# Editing a minibinder against a Desulfonatronum nucleotidyltransferase domain

The target is a polymerase beta nucleotidyltransferase domain-containing protein from Desulfonatronum.

Target sequence: MLAEGLAALAERYDVNAVYFFGSRAKEMASRLRGGQALVEHPRSDVDVGVTFRGGAHPDLRGMIRLGMSLEDLLDVDRVDVVDVWRCDPFLAVEIVQGERAYCRDEDQEAETELYVLARAGDLLPFQRERIQRILHPEAGHVAG

Starting binder: SFWDRLDELREEYPGNEMFVRLYDFLKRMREEGKLDHLTSAEAWRDLLEFVIEVIEEGEAAARQ

Modelled complex:
Amino acid sequence: MLAEGLAALAERYDVNAVYFFGSRAKEMASRLRGGQALVEHPRSDVDVGVTFRGGAHPDLRGMIRLGMSLEDLLDVDRVDVVDVWRCDPFLAVEIVQGERAYCRDEDQEAETELYVLARAGDLLPFQRERIQRILHPEAGHVAG
Amino acid sequence: SFWDRLDELREEYPGNEMFVRLYDFLKRMREEGKLDHLTSAEAWRDLLEFVIEVIEEGEAAARQ
């Protein structure tokens, strides 16, 4: 079944967790549970975030093969695969707050998700201060 | 260049579905700037070698 295929693919590529995010996330999550999903964005990429076991990360060819394997498994035209540890910190938040489709080691992934959220939270004051300076040049910044 | 050779291979293997998918994937990555960090000749050679491997897989699959 689709869930078994996802687990086998995750084992092959040393993936710890798989997330669906973006516009088709709920569609893909419903299909994984055996449901019929309303297809609202049939031409959009399916956005997939992944985390890996240990400190290993696939090179470019590995990520491409993973993406093409996901296209075959999900029977969709295009999958865009993102490595949660190697993307923009705020995108990483969007990913881990999406639909978690698979997880091998839930304790490891809980630690990962907490770190992702904490890092983004630490960066938010600097981003807000910069925006406030742009909007209110005389005011300076938001107090820390 | 890598891109010139890739286009030549696309014309040589128009029915290789695996390669056509990879070709489209790489063109999109280029357009999105996701390949801008590949600066060494070795990196581009390794990518071409990967393309050739995918072409061979697609050709082998067609014979089965």
């Amino acid at each position: 079944m689709l869930a078994e295929g996802l687990a086998a693919l995750a084992e092959r590529y040393d993936v710890n967790a798989v997330y669906f995010f973006g516009s088709r996330a709920k569609e893909m999550a419903s299909r994984l549970r055996g449901g019929q999903a309303l297809v609202e964005h049939p031409r959009s990429d399916v956005d997939v975030g992944v985390t890996f076991r240990g400190g290993a990360h696939p090179d470019l060819r590995g990520m491409i093969r993973l993406g093409m394997s996901l296209e075959d498994l999900l029977d969709v035209d295009r999958v865009d695969v993102v490595d949660v540890w190697r993307c923009d910190p705020f995108l990483a938040v969007e990913i881990v707050q999406g639909e978690r489709a698979y997880c091998r080691d839930e304790d490891q992934e809980a630690e990962t998700e907490l770190y992702v959220l904490a890092r983004a939270g630490d960066l938010l004051p600097f981003q807000r201060e910069r925006i406030q300076r742009i909007l209110h040049p005389e005011a300076g910044h938001v107090a820390g | 260049s890598f891109w010139d050779r890739l286009d030549e291979l696309r014309e040589e293997y128009p029915g290789n579905e695996m390669f056509v998918r990879l070709y489209d994937f790489l063109k999109r990555m280029r357009e999105e700037g996701k390949l801008d960090h590949l600066t060494s000749a070795e990196a581009w050679r390794d990518l071409l070698e990967f393309v050739i491997e995918v072409i061979e897989e697609g050709e082998a699959a067609a014979r089965q």

All structures here are modelled, and their binding outcomes are computed rather than measured.

## Round 1: E57→D

What does E57→D, in the binder's helix 3, do? It ranks worse than the reference, meaning the best design so far, which for now is the starting binder. E57 forms a salt bridge with target R65, while the variant cannot be placed reliably on the target. Aspartate keeps the charge but is one carbon shorter, so reach may matter here.

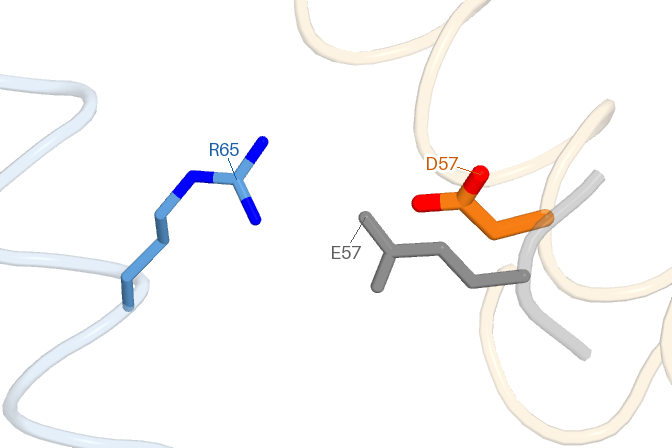
Binder E57→D beside target R65, with the old side chain in gray, the new one in orange and the target in blue. In every panel, a dashed line is a polar contact in that particular model; some don't hold up in repeat predictions, and the text doesn't count them.

## Round 2: R28→T

How does R28→T in helix 2 fare? It is predicted to be deleterious. Binder R28 pairs with target D45 and lies against target R78, despite their shared positive charge. The variant has no dependable binding position, perhaps because short, neutral threonine can replace neither the salt bridge nor the packing.

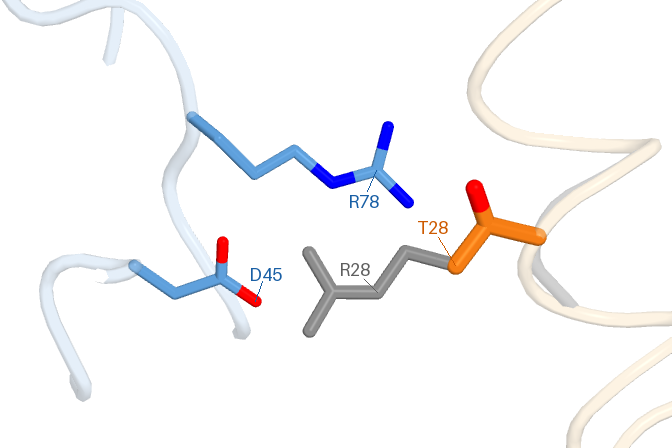
R28→T laid onto the reference pose, with target D45 and R78.

## Round 3: R21→G and F25→M

What follows from R21→G and F25→M, both in helix 2? The binder is less likely to bind, by the model, and its placement becomes uncertain. Binder R21 lies along target M68, hydrogen-bonds to its backbone and pairs with E71 and D72, while binder F25 rests on target I64. Glycine removes the whole arginine side chain and tends to weaken helices, but its effect cannot be separated from methionine's.

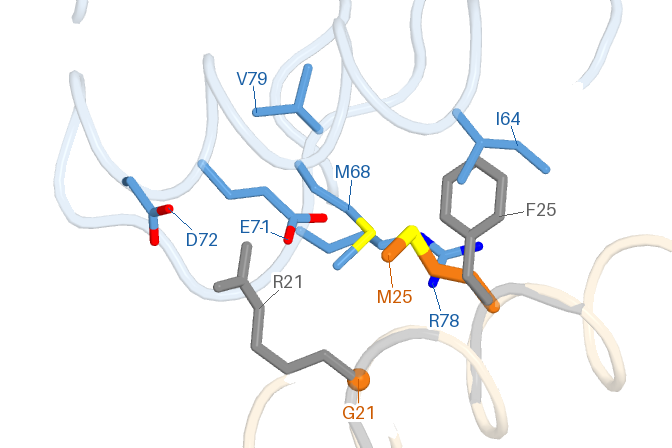
R21→G and F25→M laid onto the reference pose, with target I64, M68, E71 and D72.

## Round 4: F25→D and E53→Q

Do F25→D and E53→Q help or hurt? They bring a predicted loss, with no trustworthy arrangement of the complex. Aspartate puts a negative charge where the binder's ring meets target I64, not far from acidic E71. In helix 3, glutamine removes the charge that pairs binder E53 with target R61. Either could be responsible.

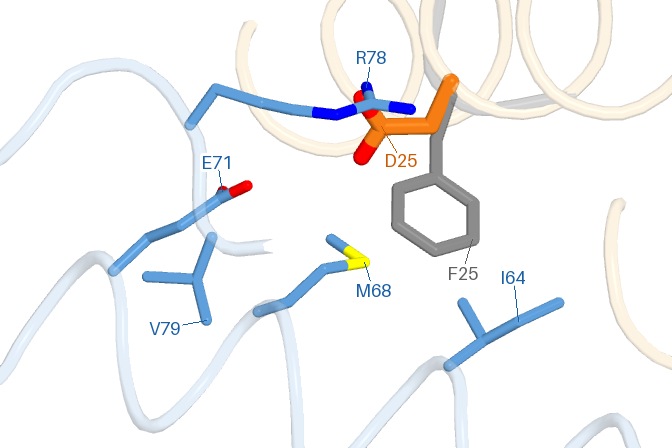
F25→D laid onto the reference pose, with target I64, M68 and E71.

## Round 5: L22→F and L26→M

How do L22→F and L26→M in helix 2 compare with the reference? The pair ranks worse. Both binder leucines only graze target I64, and L22 also brushes M68. Such faint contacts do not explain why the model loses confidence in the complex, though reshaped side chains might disturb the binder's own packing.

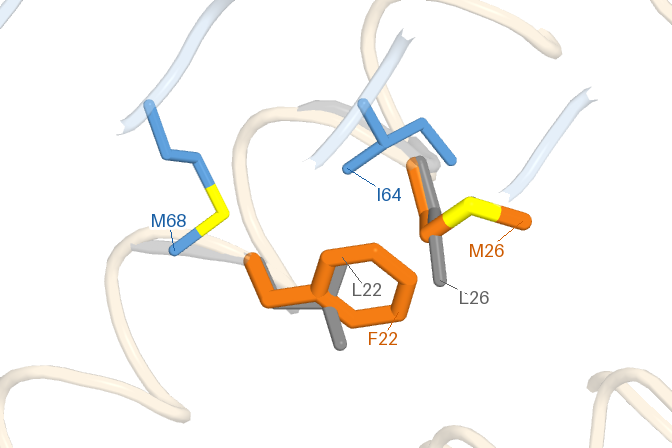
L22→F and L26→M laid onto the reference pose, with target I64 and M68.

## Round 6: D24→E, F50→M and E53→W

What comes of combining D24→E, F50→M and E53→W? The combination is predicted to be deleterious and cannot be positioned with confidence. Binder D24, in helix 2, only skims target R78. In helix 3, F50 sits against target R61, I64 and R65, and E53 pairs with R61. Giving up both that broad ring and the neighbouring charge is a plausible cause.

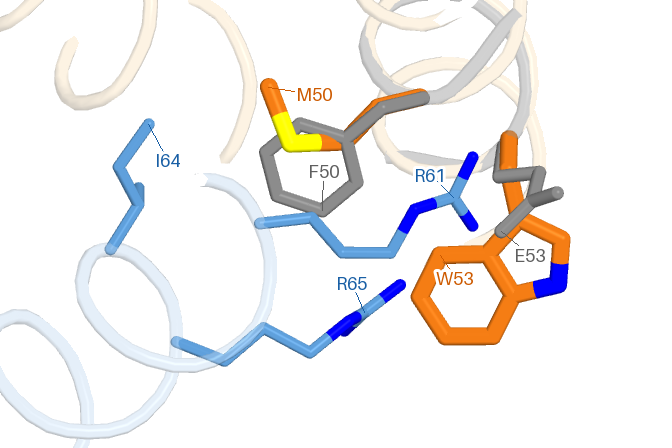
F50→M and E53→W laid onto the reference pose, with target R61, I64 and R65.

## Round 7: Y13→H and M29→N

Where do Y13→H in a loop and M29→N in helix 2 leave the binder? It ranks better and becomes the reference. Binder position 13 stays off the interface before and after. M29 leans on target I64, whereas N29 makes no lasting contact in this comparison. The contacts do not explain the gain, and neither edit can be credited alone.

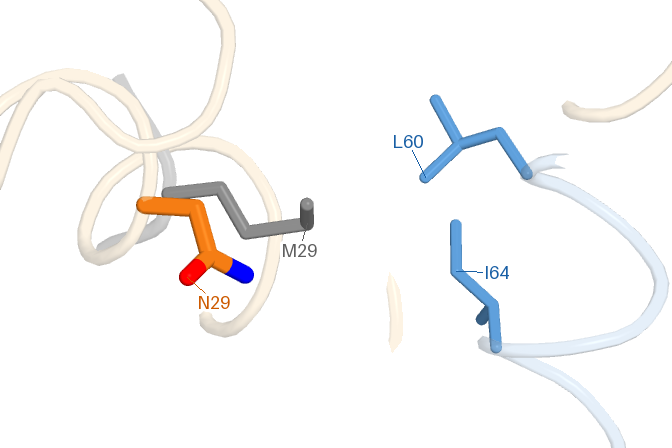
M29→N with target L60 and I64.

## Round 8: V54→E

What happens with V54→E in helix 3? The result is a large predicted loss, with no reliable placement. Binder V54 makes only glancing contact with target R65. Glutamate might seem a natural partner for that arginine, but if valine helps pack the binder's helices, a charge could be costly to accommodate.

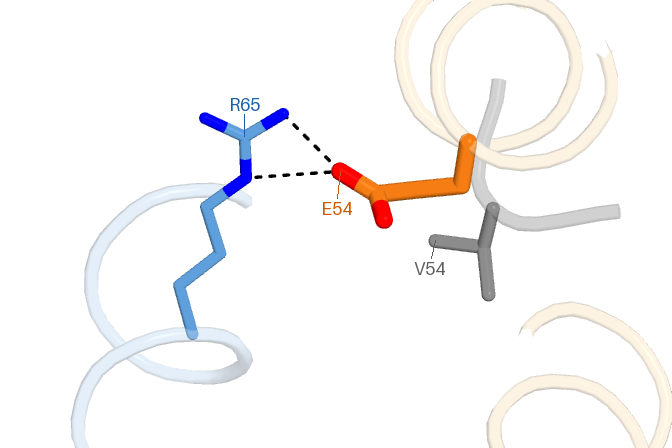
V54→E with target R65.

## Round 9: E49→D and E53→D

What is the effect of E49→D and E53→D in helix 3? The design ranks far worse, and its position on the target is unresolved. Binder E49 only brushes target R61, while E53 forms a salt bridge with it. Both charges are kept, so the cost may lie in aspartate's shorter reach or its poorer fit to a helix.

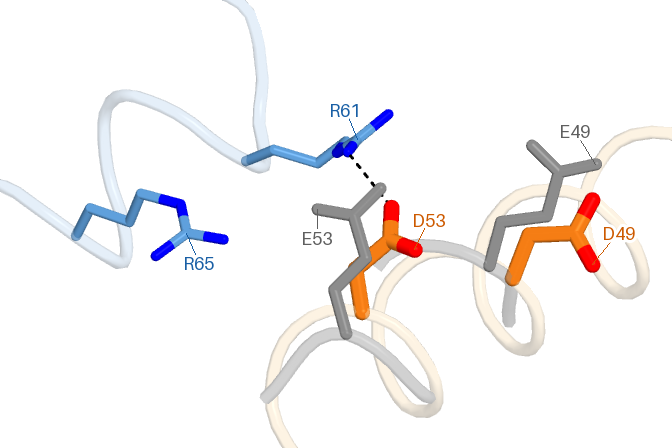
E49→D and E53→D with target R61 and R65.

## Round 10: L35→A and D46→F

How does the binder take L35→A in a loop and D46→F in helix 3? It is far less likely to bind, by the model, which finds no convincing complex. Binder L35 lightly meets target L60, and the backbone of D46 hydrogen-bonds to target R61. Phenylalanine could in principle keep that bond, so the contacts give no clear cause.

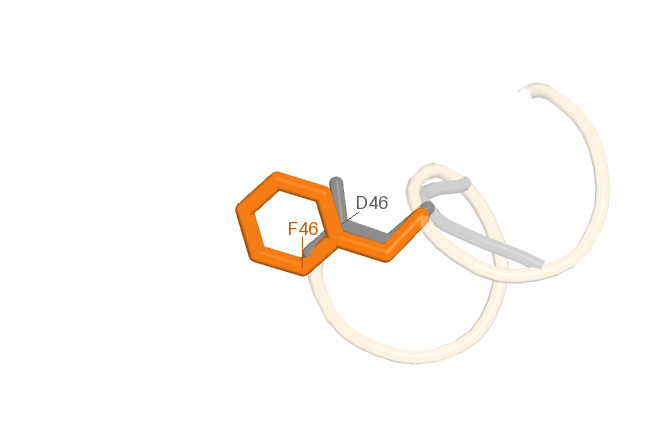
D46→F laid onto the reference pose, with no target residue near enough to draw.

## Round 11: D4→A and M18→L

What do D4→A in helix 1 and M18→L in helix 2 bring? They give a predicted gain, and both are carried forward. Binder position 4 stays clear of the target. M18 only grazes target M68, but L18 settles against it, although binder L38 loses its packing with target L60. Branched leucine may fit M68 better, and alanine may also help by steadying helix 1.

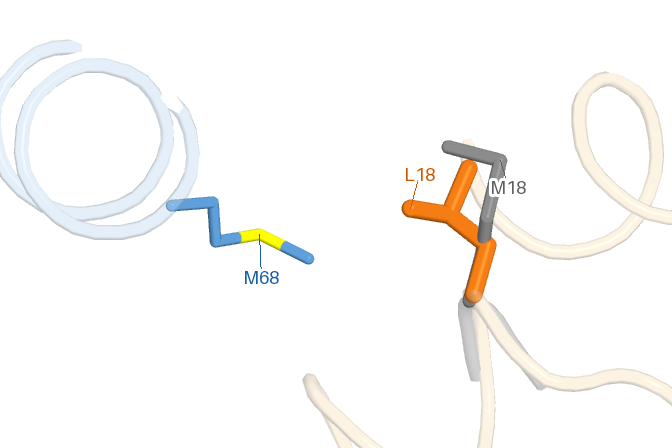
M18→L with target M68.

## Round 12: R28→W, L38→M and E57→D

How do R28→W, L38→M and E57→D fare together? They rank far worse, and the model cannot settle on a complex. Tryptophan gives up binder R28's salt bridges, now with target D45 and D80, and aspartate shortens the partner of target R65. The loop residue L38 has only slight contact with target L60. The result agrees with rounds 1 and 2 without singling out an edit.

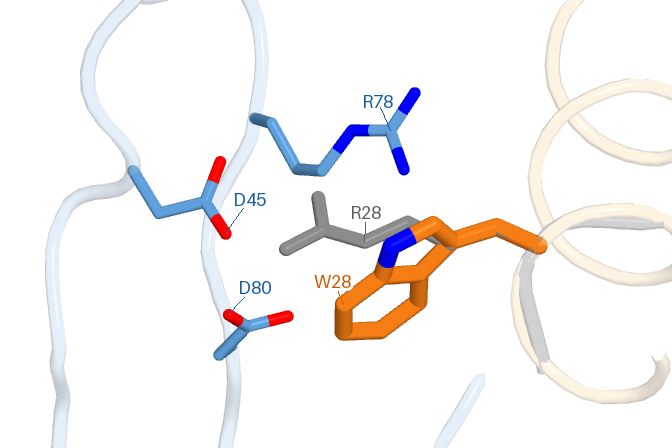
R28→W laid onto the reference pose, with target D45, R78 and D80.

## Round 13: F25→R

What does F25→R do in helix 2? It is predicted to be beneficial and gives a new reference. Binder F25 rests on target I64. R25 keeps that contact, extends to target G67 and R78, forms a salt bridge with E71 and hydrogen-bonds to the backbone of V79.

Arginine's carbon chain apparently serves the hydrophobic surface while its tip reaches polar partners that phenylalanine cannot use. This seems to outweigh the nearby positive charge of target R78.

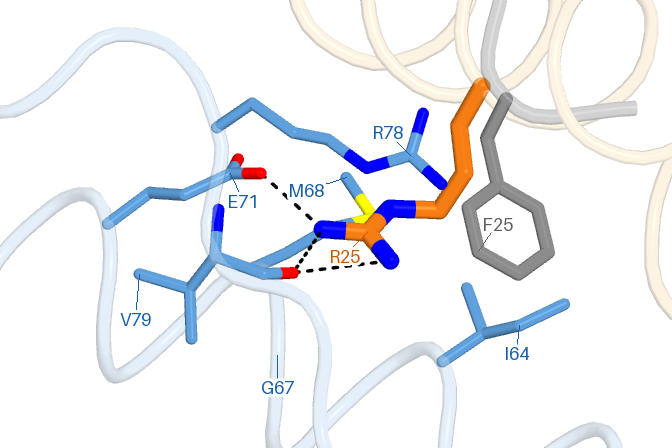
F25→R with target I64, G67, M68, E71, R78 and V79.

## Round 14: N29→M, E32→Q and R63→A

What about N29→M and E32→Q in helix 2, with R63→A in helix 3? The design is more likely to bind, by the model, and all three are kept. Binder N29, which by now hydrogen-bonds to target R78, reverts to a methionine lying against I64. Q32 only skims target D80, and removing E32's negative charge may relieve repulsion there. Binder position 63 remains off the interface.

Elsewhere, binder R25 gains a hydrogen bond to the backbone of target G67, and binder R28 trades target D45 for E71. Position 29 has changed in both directions within improved designs, so methionine's own contribution is unclear.

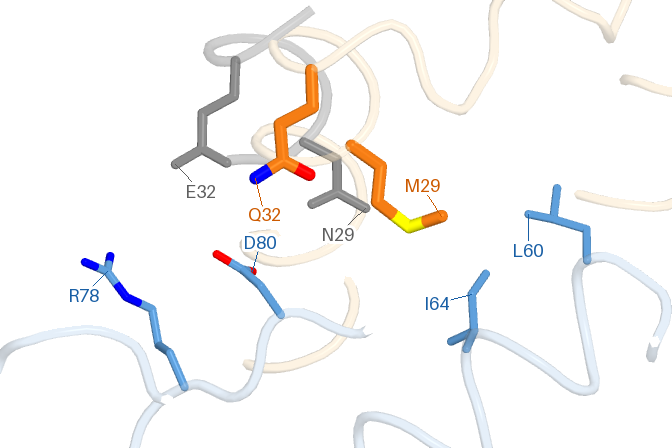
N29→M and E32→Q with target L60, I64, R78 and D80.

## Round 15: R28→E, Q32→H and L47→Y

How do R28→E, Q32→H and L47→Y work out? They produce a large predicted loss. Binder E28 pairs with target R78, but forfeits arginine's salt bridges to E71 and D80 and sits near the similarly charged D45. H32 loses touch with target D80, while Y47 in helix 3 keeps target L60 and adds R61.

Binder M29 gains contact with target L60, but R21 loses its packing with target M68, and R25 shifts from target G67 toward R78. The charge reversal may unsettle this network, though it is not tested alone.

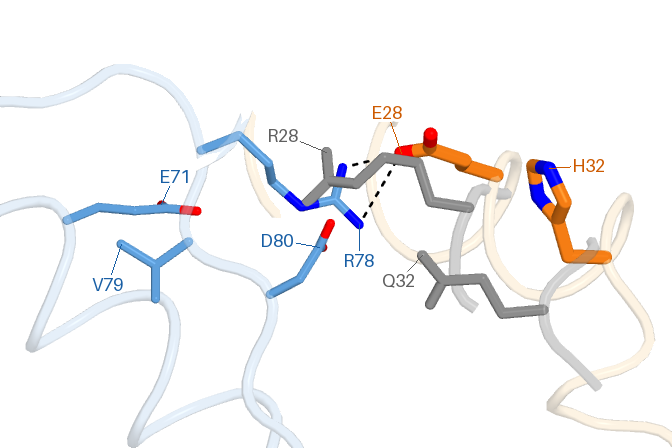
R28→E and Q32→H with target E71, R78, V79 and D80.

## Round 16: E49→D

What does E49→D do on its own? It is predicted to be neutral, and the reference stays. Either acid at this binder position only brushes target R61, so length seems to matter little. This points to E53→D as the likelier problem in round 9, although the reference has since changed.

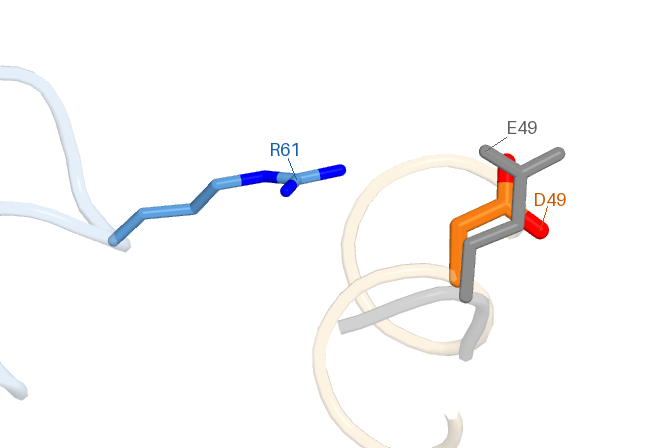
E49→D with target R61.

## Round 17: E49→Q, F50→L and E57→G

Where do E49→Q, F50→L and E57→G, all in helix 3, place the design? It ranks worse. Binder Q49 still grazes target R61. L50 keeps target R61 and I64 but lacks phenylalanine's contact with R65, and G57 cannot form a salt bridge. Binder E53 picks up target R65, apparently without making up for those losses or for glycine's cost to the helix.

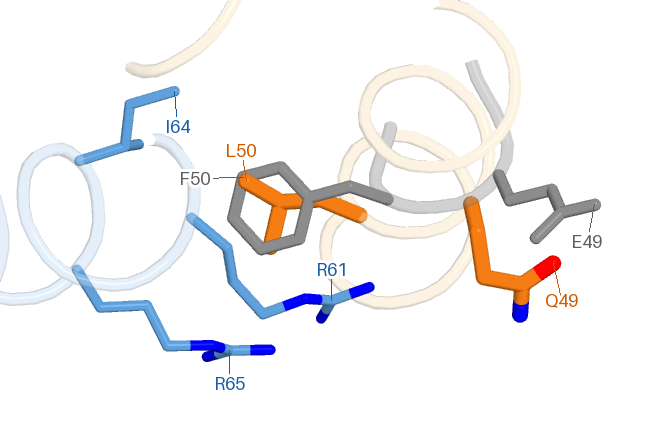
F50→L and E49→Q with target R61, I64 and R65.

## Round 18: R25→L

What is the outcome of R25→L in helix 2? It is predicted to be strongly deleterious. Binder L25 retains target I64 but loses arginine's packing with G67 and M68, its hydrogen bonds to the G67 and V79 backbones, and its salt bridge to E71. Binder L22, R28 and D46 also lose their links to target M68, E71 and R61, respectively. Hydrophobic contact alone seems a poor substitute for arginine.

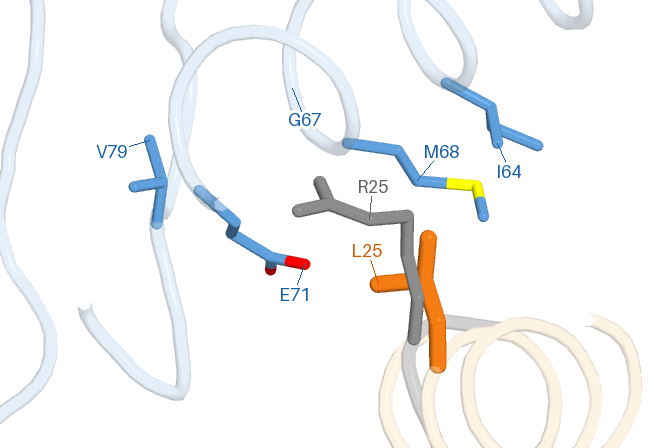
R25→L with target I64, G67, M68, E71 and V79.

## Round 19: R25→V and E57→Y

How do R25→V and E57→Y compare with the reference? They rank far worse and leave the binder's placement uncertain. Valine lacks the length and polar tip with which binder R25 reaches target E71 and V79, and tyrosine lacks the charge that pairs binder E57 with target R65. Both edits may contribute.

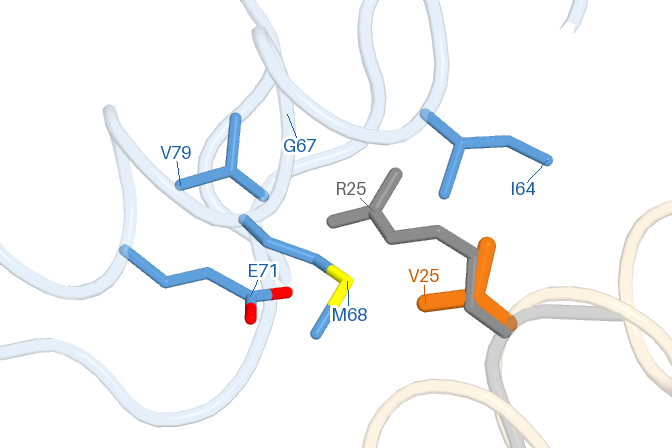
R25→V laid onto the reference pose, with target I64, G67, M68, E71 and V79.

## The resulting design

The design from round 14 is the best overall. It ranks far better than the start, and its interface is modelled with confidence. It carries D4→A, Y13→H, M18→L, F25→R, E32→Q and R63→A, with M29 restored.

Final binder: SFWARLDELREEHPGNELFVRLYDRLKRMREQGKLDHLTSAEAWRDLLEFVIEVIEEGEAAAAQ

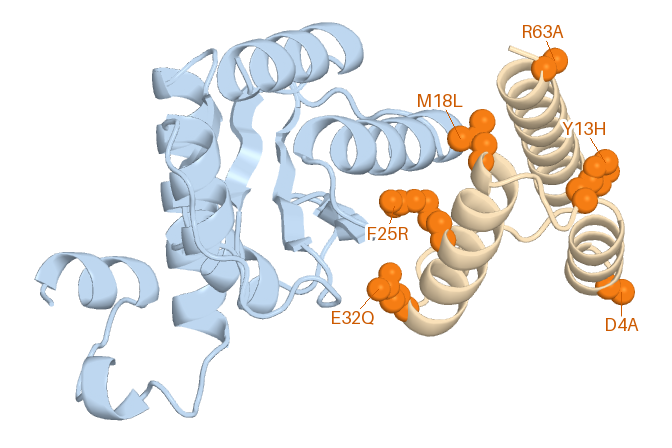
The final complex, with the target in pale blue, the binder in pale orange and side chains that differ from the start as orange spheres.

## What this target wants from a binder

The predictions favor hydrophobic cover for the target helix bearing L60, I64 and M68. Binder L18 and L22 meet M68, M29 meets I64, and L35, L38 and L47 meet L60. The ring of binder F50 spans target R61, I64 and R65.

Around that patch, they favor long, charged side chains. The clearest case is arginine at binder position 25, which combines packing with bonds to target E71 and the G67 and V79 backbones. Binder R21 serves target E71 and D72, and R28 serves E71 and D80. In helix 3, binder E53 and E57 pair with target R61 and R65. The binder's K34 adds a hydrogen bond to the backbone of target V81, and the backbone of D46 adds one to target R61.

The predictions argue against replacing binder R25 or R28 with a short, uncharged residue, shortening E57, or making V54 acidic. Combined edits also suggest keeping R21, F50 and E53, and avoiding negative charge at 25, 28 and 32. Binder position 49 accepts either acid, but elsewhere the model favors side chains with both the charge and the length to reach their partners.